Shaping a nanobody against Enhancer of rudimentary homolog

The nanobody covers a patch of β-sheet on Enhancer of rudimentary homolog, along with neighbouring loops and one side of a helix. Every structure here is computed, and every binding outcome is inferred from those models rather than measured.

Target: MATPKHTIVLLQETASKSTRTFSDFESVSEAMNGICQLYEQRLKQMNPGMRNITYDISELYAFIDQLGDLCCLVYNGYGAYEPHNKQWVKDRVFAHLKRMAQ

Starting nanobody: QVQLQESGGGLVQPGGSLRLSCAASGFTFSLSSMGWVRQAPGEGREWVSAISSIDGNIYYADSVKGRFTIARDNVKNTLYLLMDSLKSDDTAVYYCARVRWWTGDKPITADYWGQGTQVTVSS

Numbering is sequential along each chain and follows no antibody scheme. Initially, the binder's CDR3 lies along target residues Arg20 to Phe25, while CDR1 and CDR2 meet target Ile8, Phe22, Asp24 and Glu26. Each candidate makes swaps in the incumbent, the best binder so far.

What does Asn57→Ala/Thr103→Leu/Ile108→Ser do across CDR2 and CDR3?

Prediction: The candidate is predicted to bind more weakly. In the starting binder, Thr103 hydrogen-bonds to the backbone of target Arg20, Ile108 rests against target Thr21, and Asn57 makes no lasting contact. Leucine's side chain cannot form that bond, but the candidate has no reliable pose and no single swap can be blamed.

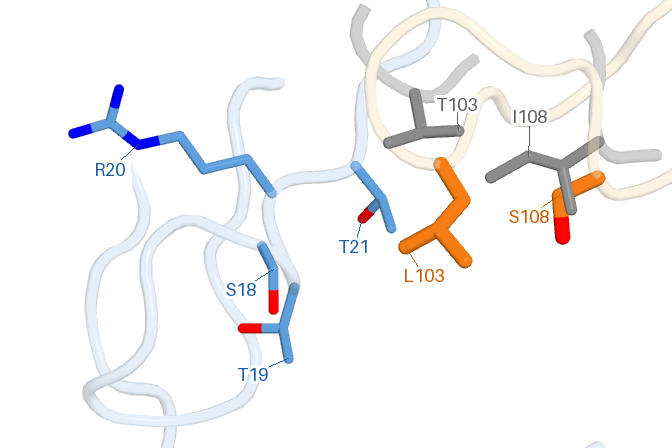
Thr103→Leu/Ile108→Ser near target Arg20 and Thr21, with old side chains gray, new ones orange and target residues blue. Dashes in these pictures mark polar contacts in a single prediction; the description keeps to bonds found in a majority of the models.

How does Thr103→His/Gly104→Tyr fare in CDR3?

Prediction: Predicted to bind more tightly, it becomes the incumbent. Histidine keeps the bond to target Arg20 and adds packing against Ser18. Where glycine only grazes target Phe22, tyrosine hydrogen-bonds to the backbone of target Lys17. Both larger side chains may help by reaching further along the target.

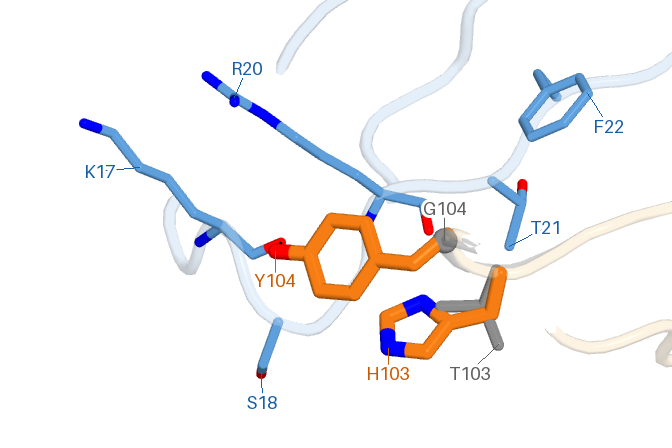
Thr103→His/Gly104→Tyr near target Lys17, Ser18 and Arg20.

What about Val99→Gly/His103→Tyr/Ile108→Ser, also in CDR3?

Prediction: This candidate is predicted to bind more tightly, and all three swaps carry forward. Tyr103 trades histidine's contacts for hydrogen bonds to target Glu13 and Arg42, and lies against Glu13, Thr19 and Thr21. Its hydroxyl can both donate and accept, which suits those oppositely charged partners. Binder Trp101 gains contacts with target Phe22, Ser23 and Phe25, while binder Arg100 loses its bonds to Ser23. Positions 99 and 108 have no stable contact before or after, but might influence loop shape.

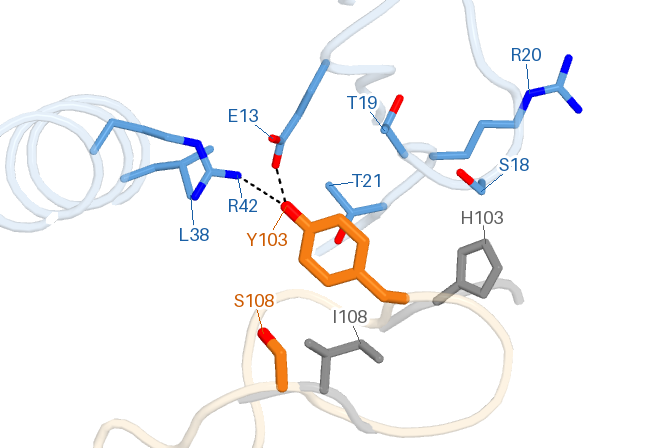
His103→Tyr/Ile108→Ser near target Glu13, Thr21 and Arg42.

What happens with Trp101→Ile in CDR3?

Prediction: It is predicted to bind far more weakly. The tryptophan nestles among target Val9, Leu11, Thr21, Phe22, Ser23, Phe25 and Leu38, and its backbone bonds to Phe22 and Ser23. Isoleucine is also hydrophobic but probably too small to span this surface, and no dependable complex emerges.

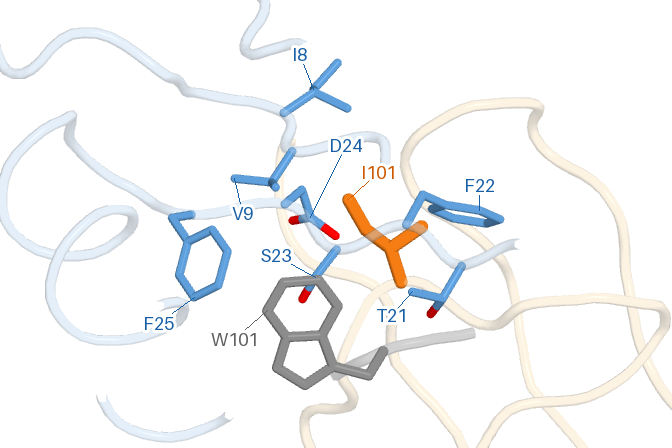
Trp101→Ile, laid onto the earlier design's pose, near target Val9, Phe22 and Phe25.

And Val99 restored within Gly99→Val/Tyr103→Asn/Tyr104→Gly?

Prediction: Much weaker binding is expected, with no settled pose. Asparagine is probably too short to link target Glu13 and Arg42 as Tyr103 does. In the incumbent, Tyr104 only brushes target Arg20 and Gly99 has no regular partner, though changing either could alter the loop.

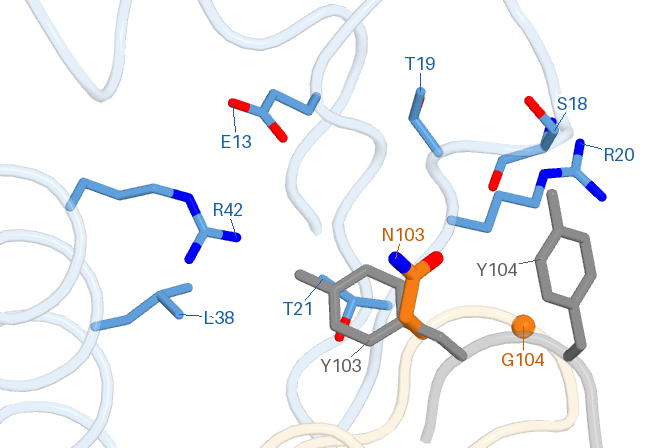
Tyr103→Asn/Tyr104→Gly near target Glu13, Arg20 and Arg42.

How does Tyr103→Lys/Tyr104→Gly compare?

Prediction: This pair is predicted to bind far more weakly than the incumbent, and its placement is uncertain. Lysine has reach but no ring to lay against target Thr19 and Thr21, and target Arg42 may repel it.

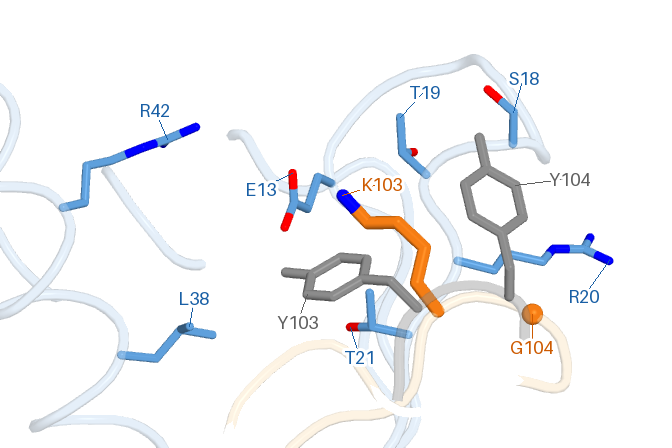
Tyr103→Lys/Tyr104→Gly near target Thr19, Thr21 and Arg42.

What comes of Tyr103→Asp/Tyr104→Gly?

Prediction: The candidate is predicted to bind more weakly. Aspartate merely skims target Thr21, the bonds to Glu13 and Arg42 disappear, and glycine holds no contact. Distant attraction to target Arg42 might soften the loss, but no contact explains the milder result.

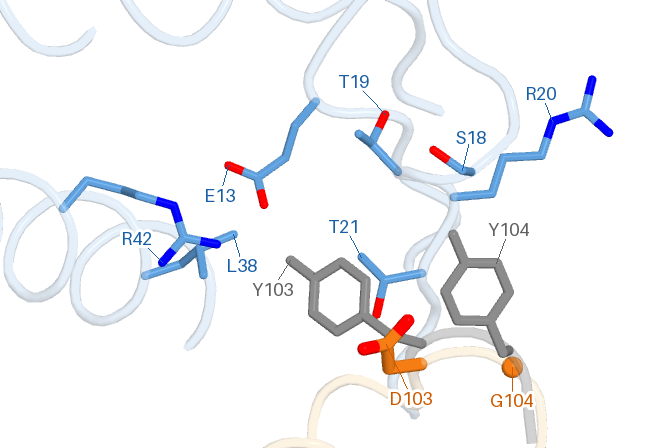
Tyr103→Asp/Tyr104→Gly near target Glu13, Thr21 and Arg42.

What if CDR3 takes Arg100→Tyr?

Prediction: Modelled binding is far weaker, and the pose is unresolved. Arginine hydrogen-bonds to the backbone of target Asp24 and leans on Phe25. A rigid, neutral ring seems a poor substitute for a flexible, positive chain here.

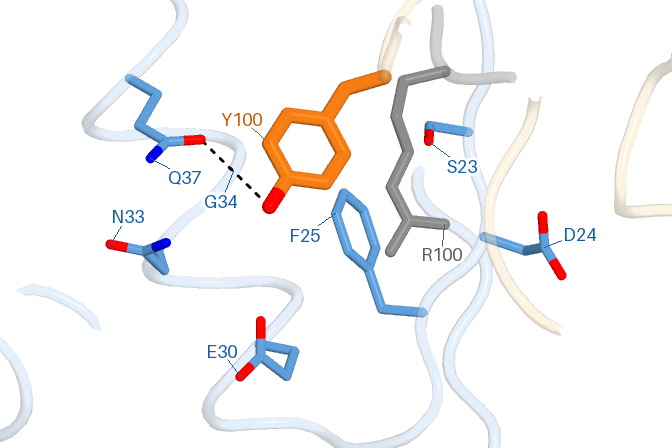
Arg100→Tyr near target Asp24 and Phe25.

How does CDR1 respond to Thr28→Ile?

Prediction: The nanobody is predicted to bind much more weakly and cannot be placed reliably. The incumbent's threonine only grazes target Glu26. Losing a hydroxyl beside that acid may be costly, although so light a contact does not explain so large a drop.

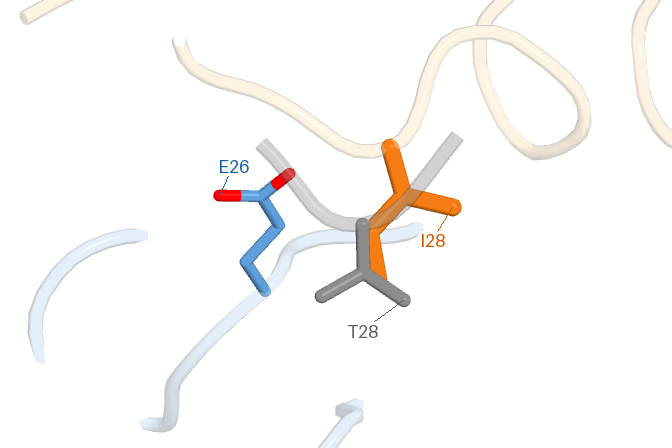
Thr28→Ile beside target Glu26.

And its neighbour, Phe27→Lys?

Prediction: Far weaker binding is predicted, with no clear pose. Phenylalanine has just a glancing contact with target Glu26, an apparently suitable partner for lysine. The ring may instead matter for supporting CDR1's shape.

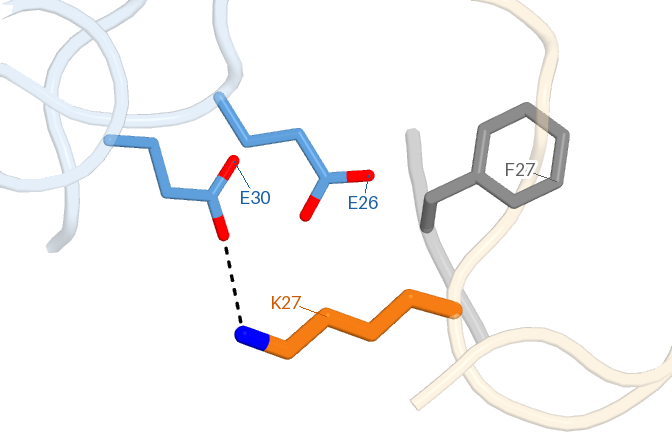
Phe27→Lys near target Glu26 and Glu30.

What does Ser33→Tyr/Arg100→Ser do across CDR1 and CDR3?

Prediction: It is predicted to bind far more weakly, leaving the complex ill defined. Binder Ser33 sits at the edge of target Asp24, where tyrosine may be crowded, while serine at 100 probably cannot reach target Asp24 and Phe25 as arginine does. Either swap could be responsible.

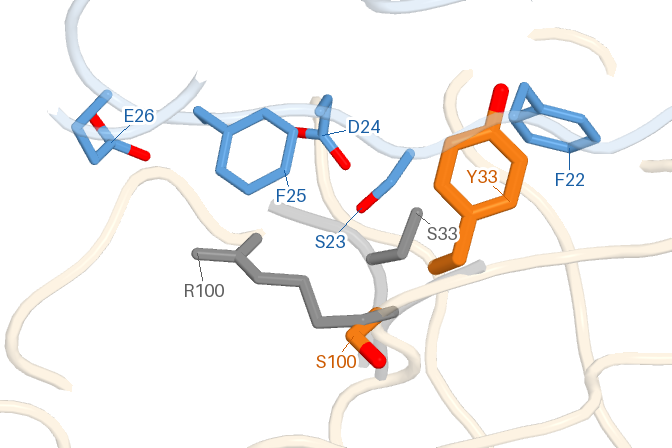
Ser33→Tyr/Arg100→Ser near target Asp24 and Phe25.

How about Ile54→Val/Trp101→Arg?

Prediction: Expected binding is much weaker, with no trustworthy pose. Arginine brings charge to tryptophan's largely hydrophobic site, and valine shortens the CDR2 side chain that meets target Ile8 and Phe22. The earlier single swap at 101 suggests that losing tryptophan could suffice.

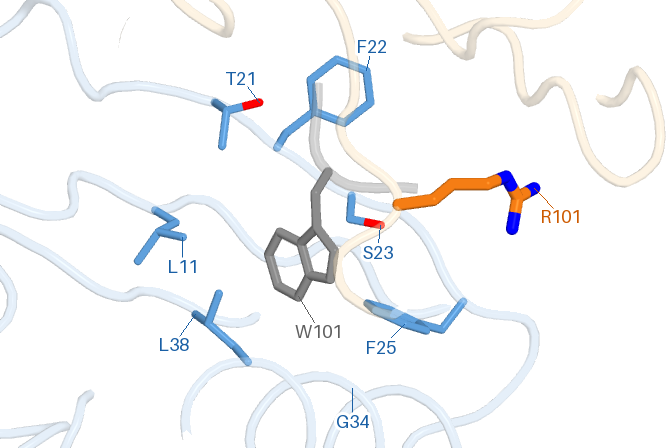
Trp101→Arg near target Leu11, Phe25 and Leu38.

What follows from Arg98→Leu/Arg100→Tyr in CDR3?

Prediction: This candidate is predicted to bind far more weakly and finds no convincing position. Binder Arg98 only brushes target Glu26. Since Arg100→Tyr alone causes a large drop, leucine's own effect is unclear.

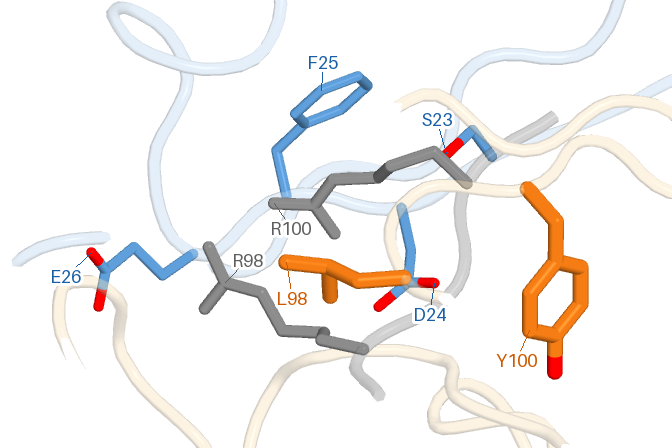
Arg98→Leu/Arg100→Tyr near target Asp24, Phe25 and Glu26.

How does Ser52→Tyr/Arg100→Lys fare?

Prediction: It is predicted to bind more tightly and takes over as incumbent. In CDR2, tyrosine presses against target Phe22, which serine scarcely reaches. Lysine preserves arginine's contacts with target Asp24 and Phe25, and binder Thr28 gains a hydrogen bond to target Glu26. This comparison alone cannot separate the swaps.

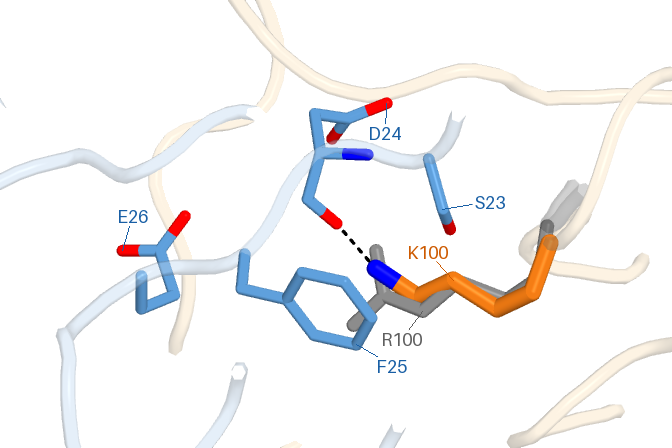
Arg100→Lys near target Asp24, Phe25 and Glu26.

What happens with the reversal Tyr52→Ser?

Prediction: The candidate is predicted to bind more tightly and becomes the incumbent. Position 52 gives up its packing against target Phe22, while binder Lys100 gains a salt bridge to target Asp24, perhaps because the smaller residue lets the interface settle. Arg100→Lys is now the only remnant of the preceding pair, so lysine itself improves on arginine in the models.

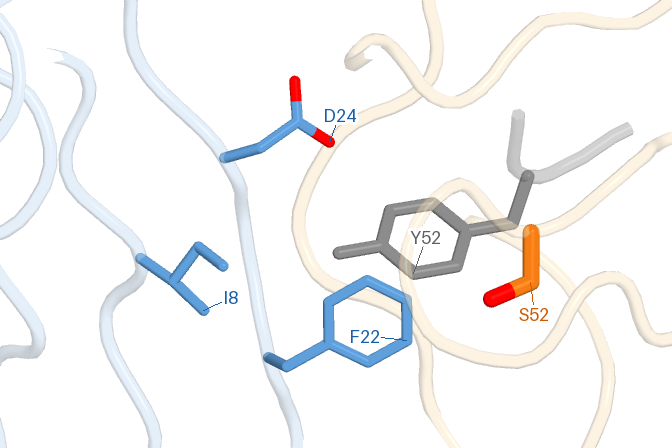
Tyr52→Ser near target Ile8, Phe22 and Asp24.

What about Lys100→Arg/Tyr103→Asn/Tyr104→Gly?

Prediction: It is predicted to bind far more weakly, with no secure pose. The swaps remove the lysine paired with target Asp24, the tyrosine bonded to Glu13 and Arg42, and the tyrosine now resting on target Ser18. Their separate costs are unknown.

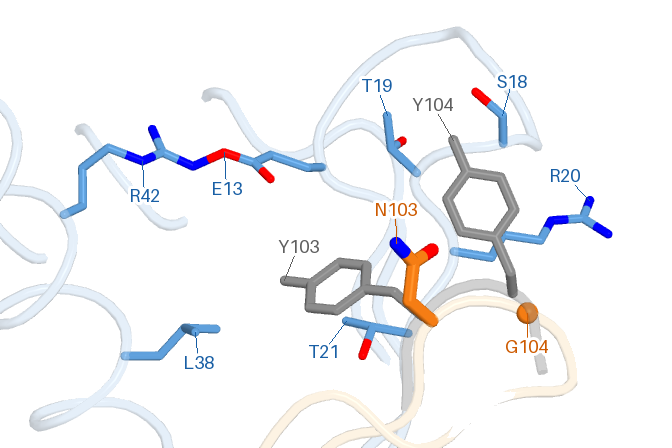
Tyr103→Asn/Tyr104→Gly near target Glu13, Ser18 and Arg42.

The best design overall carries Val99→Gly/Arg100→Lys/Thr103→Tyr/Gly104→Tyr/Ile108→Ser. It has a confidently modelled interface and is predicted to bind far more tightly than the start.

Final nanobody: QVQLQESGGGLVQPGGSLRLSCAASGFTFSLSSMGWVRQAPGEGREWVSAISSIDGNIYYADSVKGRFTIARDNVKNTLYLLMDSLKSDDTAVYYCARGKWWYYDKPSTADYWGQGTQVTVSS

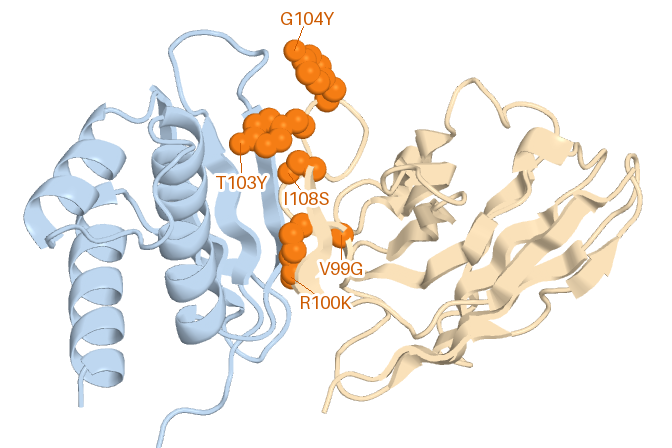
The final complex, with the target pale blue, the binder pale orange and side chains that differ from the start as orange spheres.

What does this target want from a binder?

The predictions favor a CDR3 that pairs backbone to backbone with target Phe22 and sets a large aromatic, Trp101, between sheet and helix. They favor a flexible positive residue at 100, preferably lysine, beside target Asp24, and tyrosines at 103 and 104, the first linking target Glu13 and Arg42, though neither is tested alone. Elsewhere on the binder, they support keeping Phe27 and polar Thr28 by target Glu26, small serines at 33 and 53 by Asp24, and hydrophobic Ile54 against Ile8 and Phe22. They disfavor shrinking or charging position 101, placing tyrosine at 100, and removing both tyrosines at 103 and 104. At 52 they prefer serine to tyrosine, so added contact need not mean tighter predicted binding.